# Fitting a helical minibinder to a largely nonpolar site on N5-carboxyaminoimidazole ribonucleotide synthase

A surface made mostly of leucine, methionine, valine and alanine offers few hydrogen bonds to steer a partner, so a binder must recognize it largely by shape. That was the problem posed by this N5-carboxyaminoimidazole ribonucleotide synthase domain protein from Actinomycetes, where helices, strands and loops formed the site. All structures and binding outcomes here were computed by structure prediction, not measured.

Target sequence: MMAVPSSRTPIVVPLVAMVGGGQLARMTHQAAIALGQNLRVLATSADESAAQVTPNVVIGSHTDIDDLRRVAAGAHVLTFDHEHVPTELLEKLVAEGVNVAPPPQALVHARTSS

Starting 87-residue minibinder: MSRRERIREIARLAVEYLRNGEYDRPIGNPVFGIMAALFPAANPAPKEQPSEEFLERLAKVMEVFLSQMSDEELRQMLRGLRAARAQ

Predicted structure:
């Protein structure tokens, strides 16, 4: 009987979804690499700063629930490089089991400081 | 305290809050939210704490984000983190 054990444990790399493809999202891509995580970005075009470097990009709108569902699918968490996603859409995603960070209530506070 | 020292202290306190499960603090800066999302236990029921090596990497990543902020934003963020700890 062969007893060649596999000493390697499969590594499940967390997937972080981000709404926004700007410079903060680009910095988050670099951070995800450094932390051993994958990033998926919802960007409005392939020409956005983060979309140019992130291999996992959804092209769409942060005001379209289906685009938000696409970027969030299978992700451990959904986060944001901006606070312009309508609160009701975020609440729908939370109701569907999406882990939204920061929570929608915290995003409302950030929006009022503009 | 120098700008560099302030950045390091903010990163240290922020990581400490995340380690203690305080993901939704109203710090008033989106960088904390992003760090919370990158924290692997940023969910309702984490099973294991991240390694000290991971926490050190997270702190260094956060310092890069903080380096983009104004001195006023850094002072306000540090004040907020310290006030929350005193409670």

Initially, the binder's second helix set Ile34 against the target's Met18, Leu24 and Thr28, Ala37 against its Val77 and Thr79, and Leu38 against its Leu35. From the binder's third helix, Phe54, Val61, Phe65 and Gln68 lay along the target helix running from Leu24 to Leu35. Every replacement was in the binder, and each variant was built on the best design so far.

## 1. Gly33→Arg/Ile34→Phe/Phe54→Tyr

When Gly33→Arg/Ile34→Phe/Phe54→Tyr was introduced, predicted binding was greatly weakened. The binder could no longer be placed reliably, leaving no new contacts to read. Gly33 had grazed the target's Thr79 and Pro102, so enlarging it and its neighbor may have crowded the interface, though no one replacement could be blamed.

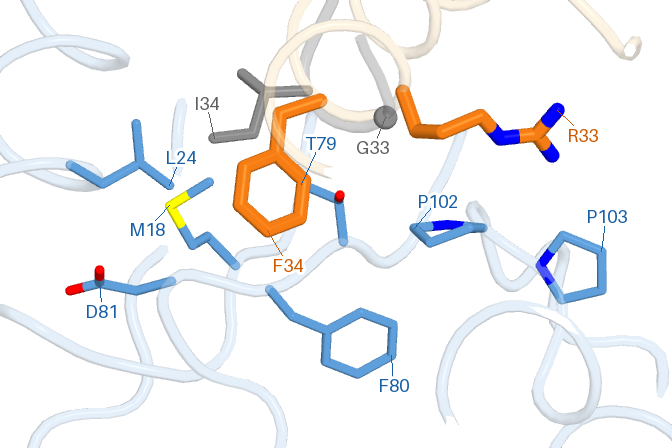
Ile34→Phe and Gly33→Arg near the target's Met18, Leu24, Thr79 and Pro102, with old side chains gray, new ones orange and target residues blue. In every panel, a dashed line is a polar contact in that particular model; the description keeps to bonds found in a majority of the models.

## 2. Gly33→Thr/Phe54→Val

Gly33→Thr/Phe54→Val severely impaired modelled binding, and again no trustworthy arrangement emerged. Threonine added a branched side chain where glycine had none, while valine shortened the group that had rested on the target's Leu35. Either could have mattered.

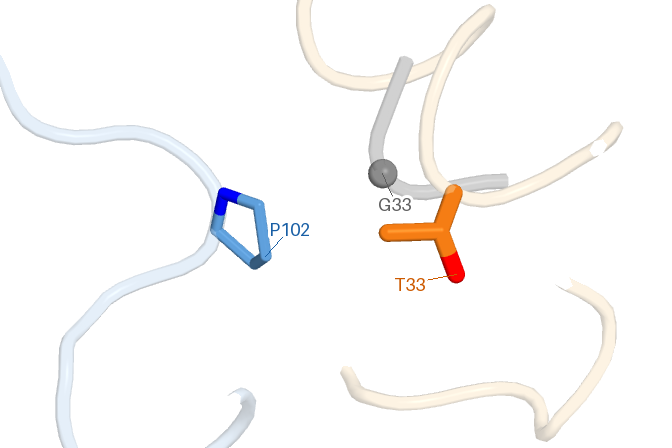
Gly33→Thr beside the target's Pro102.

## 3. Asn43→His/Val61→Trp

Asn43→His/Val61→Trp came out behind the starting design in predicted binding. His43 found the target's Pro14 and His76, where asparagine had made no lasting contact. Trp61 kept the target's Ala31 but exchanged Leu35 for Gln30 and Ala34, suggesting that the indole was too large for valine's seat. New contacts did not ensure a better fit.

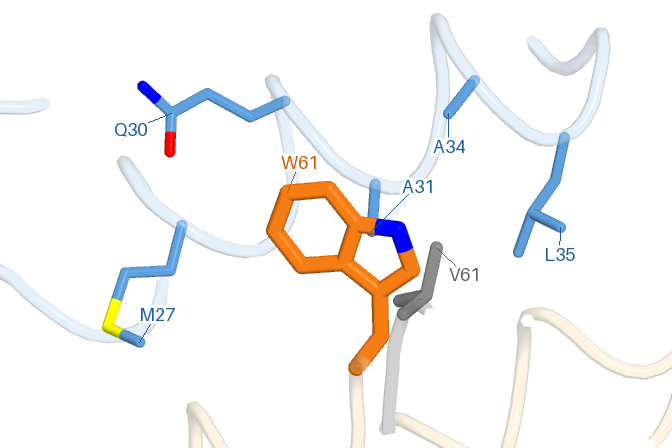
Val61→Trp beside the target's Gln30, Ala31, Ala34 and Leu35.

## 4. Pro40→Met/Lys60→Arg

With Pro40→Met/Lys60→Arg, predicted affinity rose sharply, and this became the best design so far. Met40 reached the target's Val77, which proline had not engaged, while position 60 made no stable contact as lysine or arginine. Methionine plausibly added nonpolar packing, and removing a proline may have eased the helix, but the two replacements were never separated.

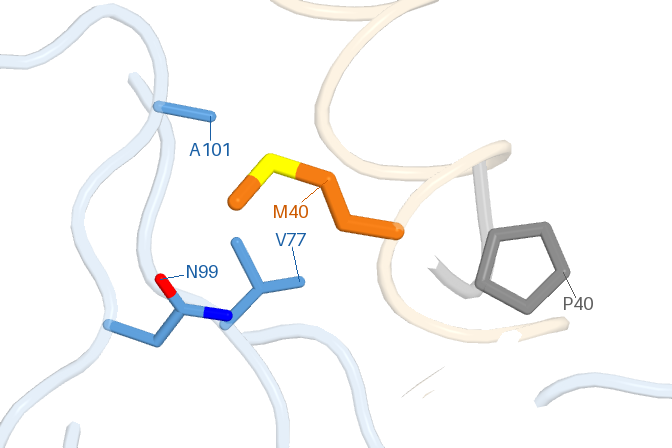
Pro40→Met near the target's Val77, Asn99 and Ala101, with the old binder superimposed on the new pose.

## 5. Ile34→His/Ala37→Val

Introducing Ile34→His/Ala37→Val weakened predicted binding substantially. His34 kept the target's Met18 and Leu24 but lost Thr28, and Val37 added the target's Val16. The binder's Leu38 gained contacts, while its Met40, Phe65 and Gln68 lost some. A polar ring among nonpolar residues, with extra bulk next to it, may have unseated both helices.

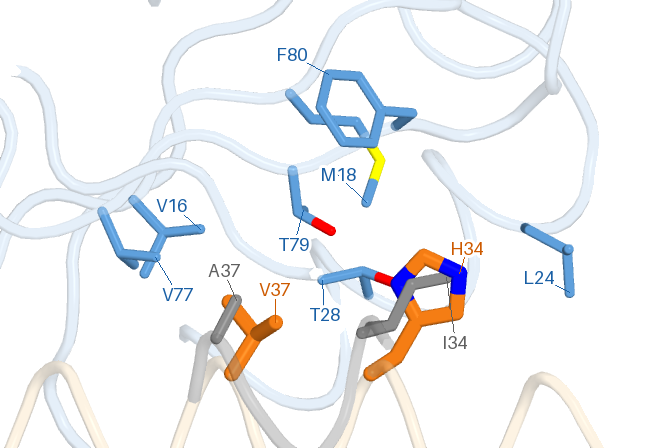
Ile34→His and Ala37→Val among the target's Val16, Met18, Leu24, Thr28, Val77 and Thr79.

## 6. Met40→Ile/Phe54→Met

Met40→Ile/Phe54→Met was predicted to impair binding. Ile40 still met the target's Val77, but Met54 only brushed Leu35, against which the binder's Leu58 now settled. Losing the broad aromatic face at position 54 was a reasonable explanation, although isoleucine's branching may also have suited the helix less well.

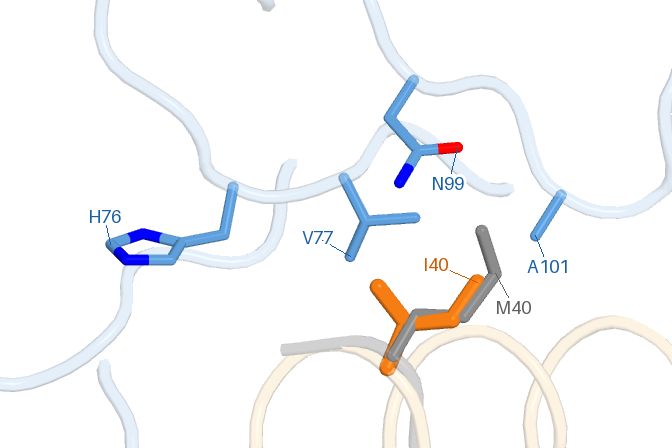
Met40→Ile near the target's His76, Val77, Asn99 and Ala101.

## 7. Asp24→Ala/Pro44→Phe/Phe65→Ser

In the model, Asp24→Ala/Pro44→Phe/Phe65→Ser fell far behind the best design so far. Phe65 had spanned the target's Leu24, Met27, Thr28 and Ala31, whereas serine reached only Met27, probably leaving a nonpolar patch uncovered. Ala24 gave up the target's Pro103, and Met40 left Val77. Packing of Phe44 on the target's His76 and a hydrogen bond from Gln68 to its Gln30 did not compensate.

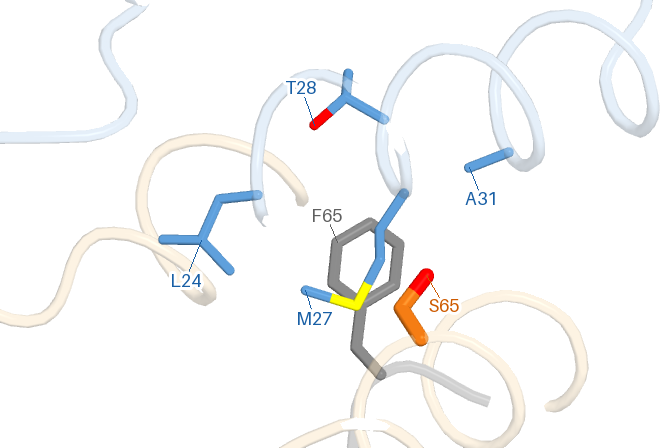
Phe65→Ser facing the target's Leu24, Met27, Thr28 and Ala31.

## 8. Pro26→Glu/Pro44→Leu/Pro46→Gly

With Pro26→Glu/Pro44→Leu/Pro46→Gly, predicted affinity increased, and all three were carried forward. Leu44 lay against the target's His76 and Asn99, where proline had only skimmed His76. The binder's unchanged Ala45 now nestled against the target's Val12, Pro14 and His76, while Glu26 and Gly46 made no persistent contacts. Removing the prolines may have let the end of the second helix approach these loops, though the credit belonged to the set.

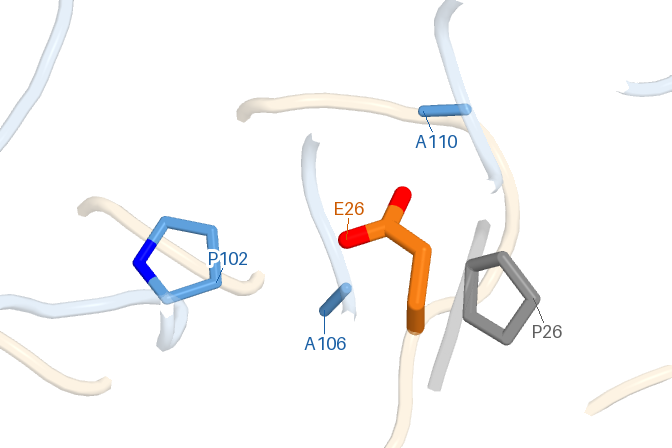
Pro26→Glu near the target's Pro102, Ala106 and Ala110.

## 9. Gly33→Leu/Arg57→Tyr

When Gly33→Leu/Arg57→Tyr was introduced, predicted binding deteriorated badly, and the binder had no dependable placement. Gly33 had lightly touched the target's Thr79, Ala101 and Pro102, and Arg57 its Ala34 and Leu35. Crowding at either spot was possible, but there were no contacts to decide the matter.

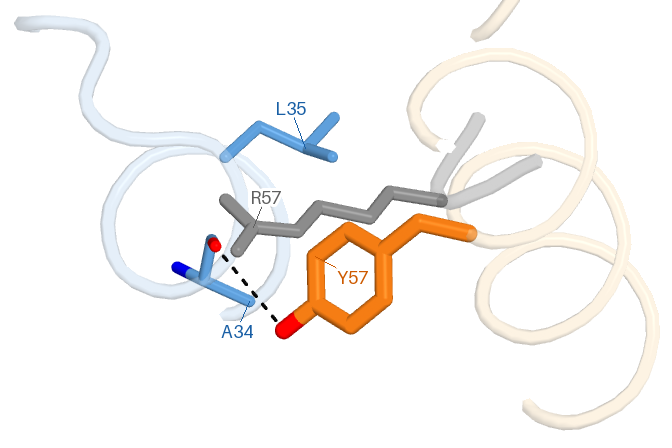
Arg57→Tyr beside the target's Ala34 and Leu35.

## 10. Leu44→Thr/Val64→Lys

Leu44→Thr/Val64→Lys reduced modelled binding. Thr44 held the target's His76 but not Asn99; Ala45 also lost the target's Val12, and Phe65 its Ala31. Lys64, like valine, merely grazed the target's Met27. The shorter, more polar threonine seemed the likelier cause, since it covered less of the loops.

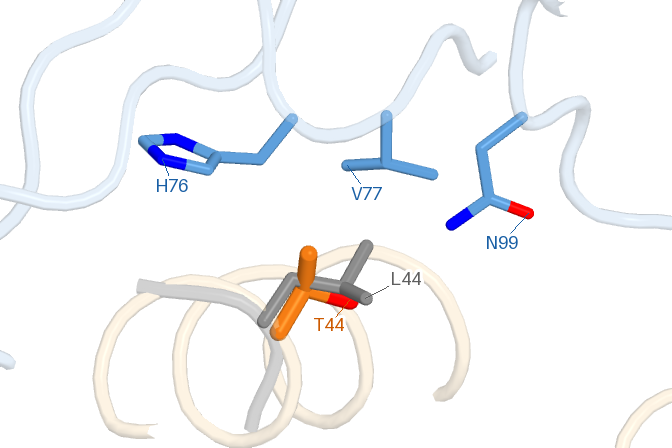
Leu44→Thr near the target's His76, Val77 and Asn99.

## 11. Gly33→Phe/Ala45→Trp/Phe65→Trp

Gly33→Phe/Ala45→Trp/Phe65→Trp was predicted to trail the best design so far by a wide margin. Phe33 lay on the target's Pro102. Trp45 abandoned alanine's niche for the target's Val77, Asn99 and Ala101, hydrogen-bonding to Asn99, and Trp65 lost the target's Leu24 and Ala31. The large rings apparently displaced existing packing.

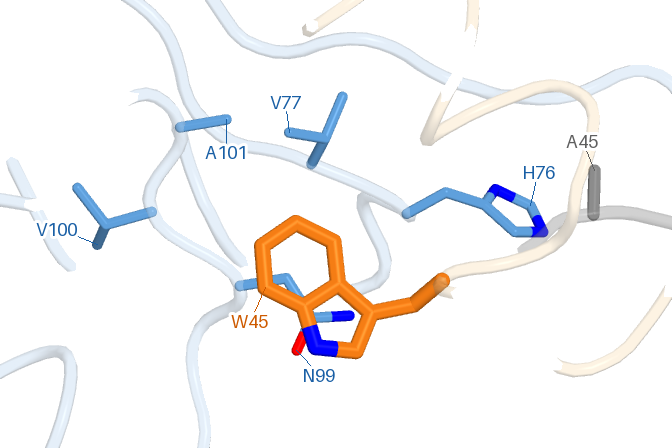
Ala45→Trp near the target's His76, Val77, Asn99 and Ala101, with the old binder superimposed on the new pose.

## 12. Glu26→Phe/Phe54→Trp

With Glu26→Phe/Phe54→Trp, predicted affinity stayed about the same, and neither was kept. Trp54 preserved the packing on the target's Leu35 and added a hydrogen bond to its backbone, while Phe26 only glanced off the target's Pro102. Position 54 seemed to have room for a larger aromatic face.

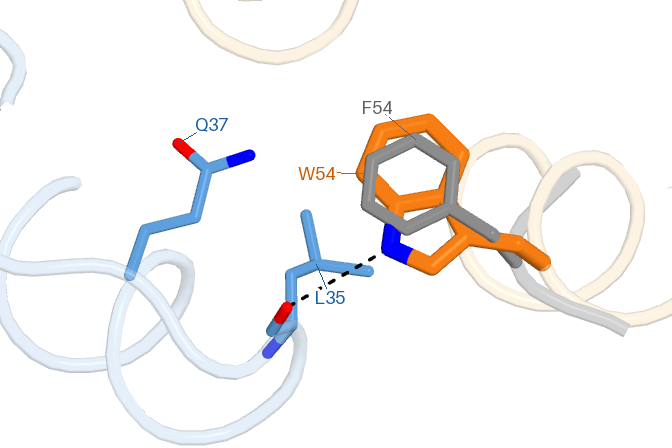
Phe54→Trp beside the target's Leu35 and Gln37.

## 13. Pro30→Asn/Ala45→Val

Introducing Pro30→Asn/Ala45→Val left predicted binding essentially unchanged, so the pair was set aside. Asn30 traded proline's packing on the target's Leu24 for hydrogen bonds to its Glu83 and the backbone of its Asp81. Val45 retained alanine's partners, though Leu44 slipped off the target's Asn99. The polar gains may simply have balanced the lost packing.

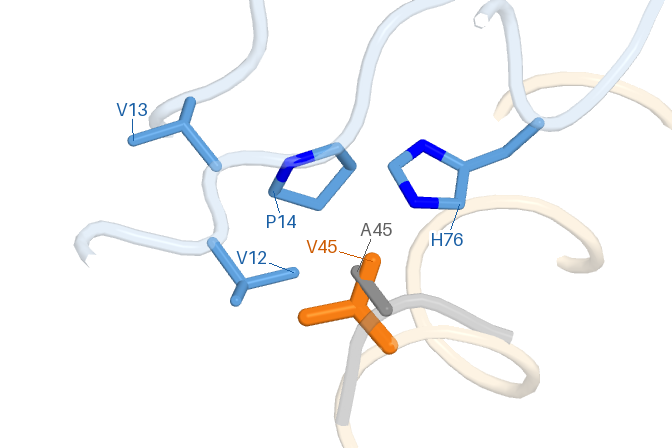
Ala45→Val among the target's Val12, Val13, Pro14 and His76.

## 14. Ala37→Lys/Ala45→Thr

Ala37→Lys/Ala45→Thr greatly impaired predicted binding, and the binder shifted. Lys37 kept the target's Thr79 but left Val77 for Met18, which Ile34 lost. Thr45 lost the target's Val12, and Phe65 its Leu24. A long, charged side chain probably could not fit where alanine had lain close against the target's strands.

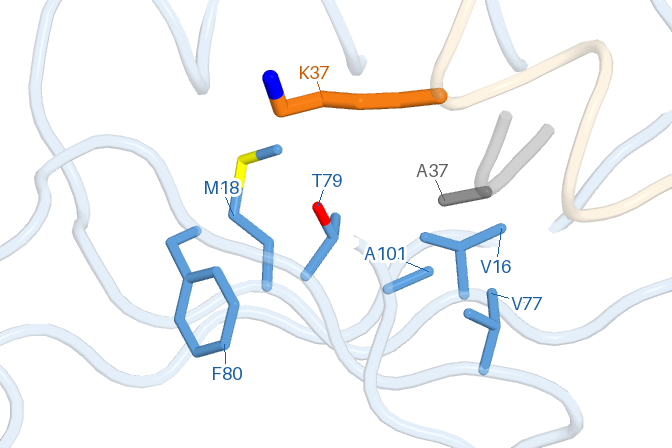
Ala37→Lys near the target's Val16, Met18, Val77 and Thr79.

## 15. Ala42→Gln/Gln68→Ser

Ala42→Gln/Gln68→Ser came out level with the best design so far in predicted binding and was not adopted. Gln42 formed a hydrogen bond to the target's Gln37, which alanine had only brushed, while Ser68 retained just a trace of the contact with its Met27. Either both changes mattered little or they offset each other.

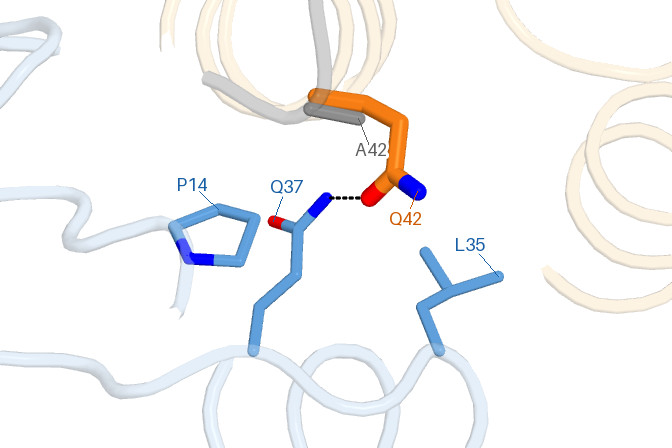
Ala42→Gln near the target's Pro14, Leu35 and Gln37.

## 16. Ile34→Leu/Arg57→Lys/Leu58→Ile

With Ile34→Leu/Arg57→Lys/Leu58→Ile, predicted affinity dropped steeply. Leu34 made only faint contact with the target's Met18, Leu24 and Thr28. Lys57 and Ile58 both closed on the target's Leu35, but Val61 lost that residue, and Phe65 lost the target's Leu24 and Thr28. These conservative replacements kept much the same chemistry, so shape, perhaps isoleucine's branching at position 34, was the likely issue.

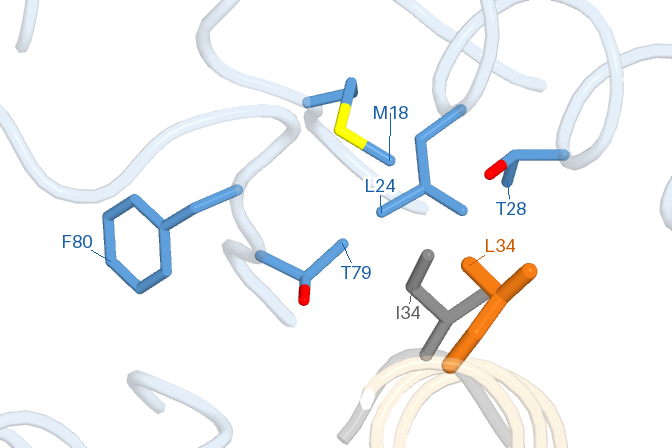
Ile34→Leu facing the target's Met18, Leu24 and Thr28.

## 17. Glu26→Asp/Phe65→Tyr

When Glu26→Asp/Phe65→Tyr was introduced, predicted binding hardly moved, and the previous design stood. Neither acid at position 26 engaged the target consistently. Tyr65 stayed on the target's Leu24, Met27 and Ala31 and hydrogen-bonded to Thr28, including its backbone. The ring appeared to do the work, with the hydroxyl bringing no evident gain.

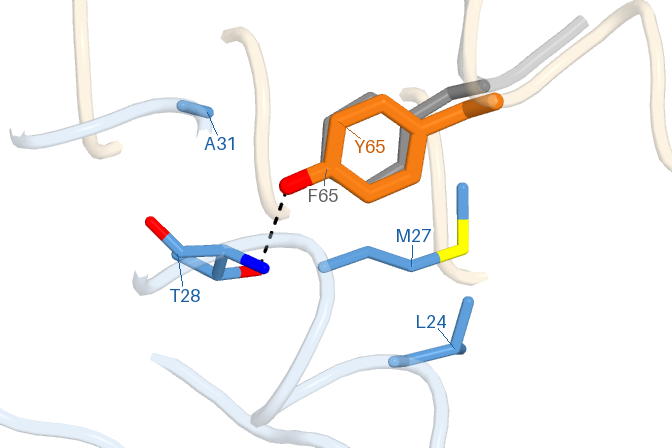
Phe65→Tyr against the target's Leu24, Met27, Thr28 and Ala31.

## 18. Leu38→Met/Ala45→Leu/Phe54→Asp

Leu38→Met/Ala45→Leu/Phe54→Asp was predicted to impair binding severely. Met38 kept the backbone hydrogen bond to the target's Gln37 and spread onto its Thr28, Ala31 and Ala32, while Leu45 added the target's Val13. Asp54, however, lost Leu35 altogether. A short carboxylate was poorly suited to covering a leucine, and that loss may have outweighed the added contacts.

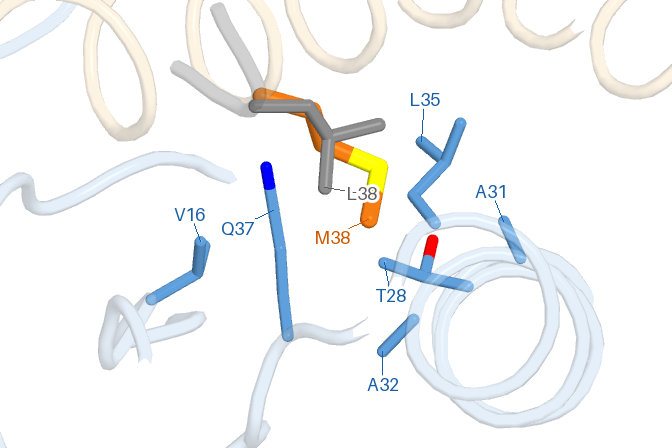
Leu38→Met among the target's Thr28, Ala31, Ala32, Leu35 and Gln37.

## 19. Gly33→Leu/Ala45→Thr

Gly33→Leu/Ala45→Thr finished behind the best design so far in predicted binding. Thr45 kept alanine's partners and hydrogen-bonded to the target's His76. Leu33 rested on the target's Pro102, so leucine here did not always prevent docking. Yet Pro30 lost the target's Leu24, Ile34 its Met18 and Leu44 its His76, as though added bulk had nudged the second helix aside.

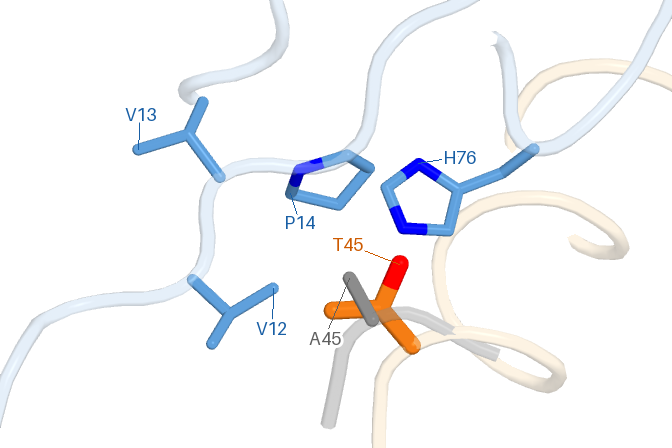
Ala45→Thr among the target's Val12, Val13, Pro14 and His76.

## What the predictions favor at this site

The best design overall was variant 8, carrying Pro26→Glu/Pro40→Met/Pro44→Leu/Pro46→Gly/Lys60→Arg. Its interface was modelled with confidence, and its predicted binding was far better than that of the starting design.

Final sequence: MSRRERIREIARLAVEYLRNGEYDREIGNPVFGIMAALFMAANLAGKEQPSEEFLERLARVMEVFLSQMSDEELRQMLRGLRAARAQ

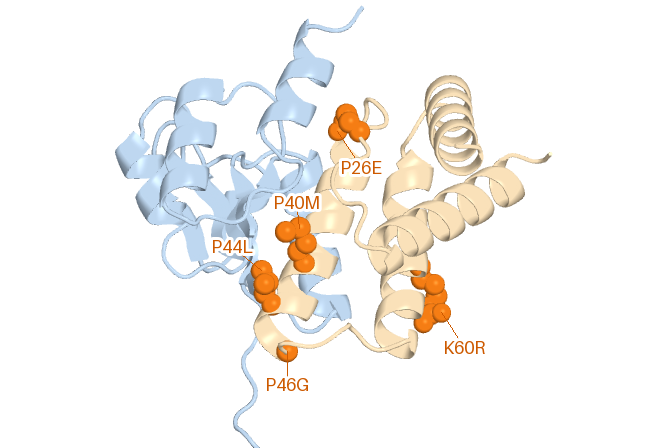
The final complex, with the target pale blue, the binder pale orange and side chains that differ from the start as orange spheres.

Since replacements always came in groups, preferences at single positions remained inferences. On the binder's second helix, the predictions favored Ile34 against the target's Met18, Leu24 and Thr28, and a small Ala37 against its Val77 and Thr79. Leu38 covered the target's Leu35 and made a backbone hydrogen bond to its Gln37. At the target's loops, Leu44 suited His76 and Asn99, and a small nonpolar residue at position 45, alanine or valine, suited Val12, Pro14 and His76. Met40 arrived with the largest gain, although its contact with the target's Val77 was not among the firm ones in the final model.

On the third helix, the predictions favored phenylalanine or tryptophan at position 54 over the target's Leu35, a compact Val61 by its Ala31 and Leu35, and phenylalanine or tyrosine at position 65 across its Leu24, Met27 and Ala31.

They argued against any side chain tried at Gly33, bulk or charge at position 37, reshaping Ile34, tryptophan at positions 45, 61 or 65, and trading the aromatic rings for small or polar groups. Added hydrogen bonds never accompanied a predicted gain; what the models favored was closely fitted nonpolar packing that left both helices seated.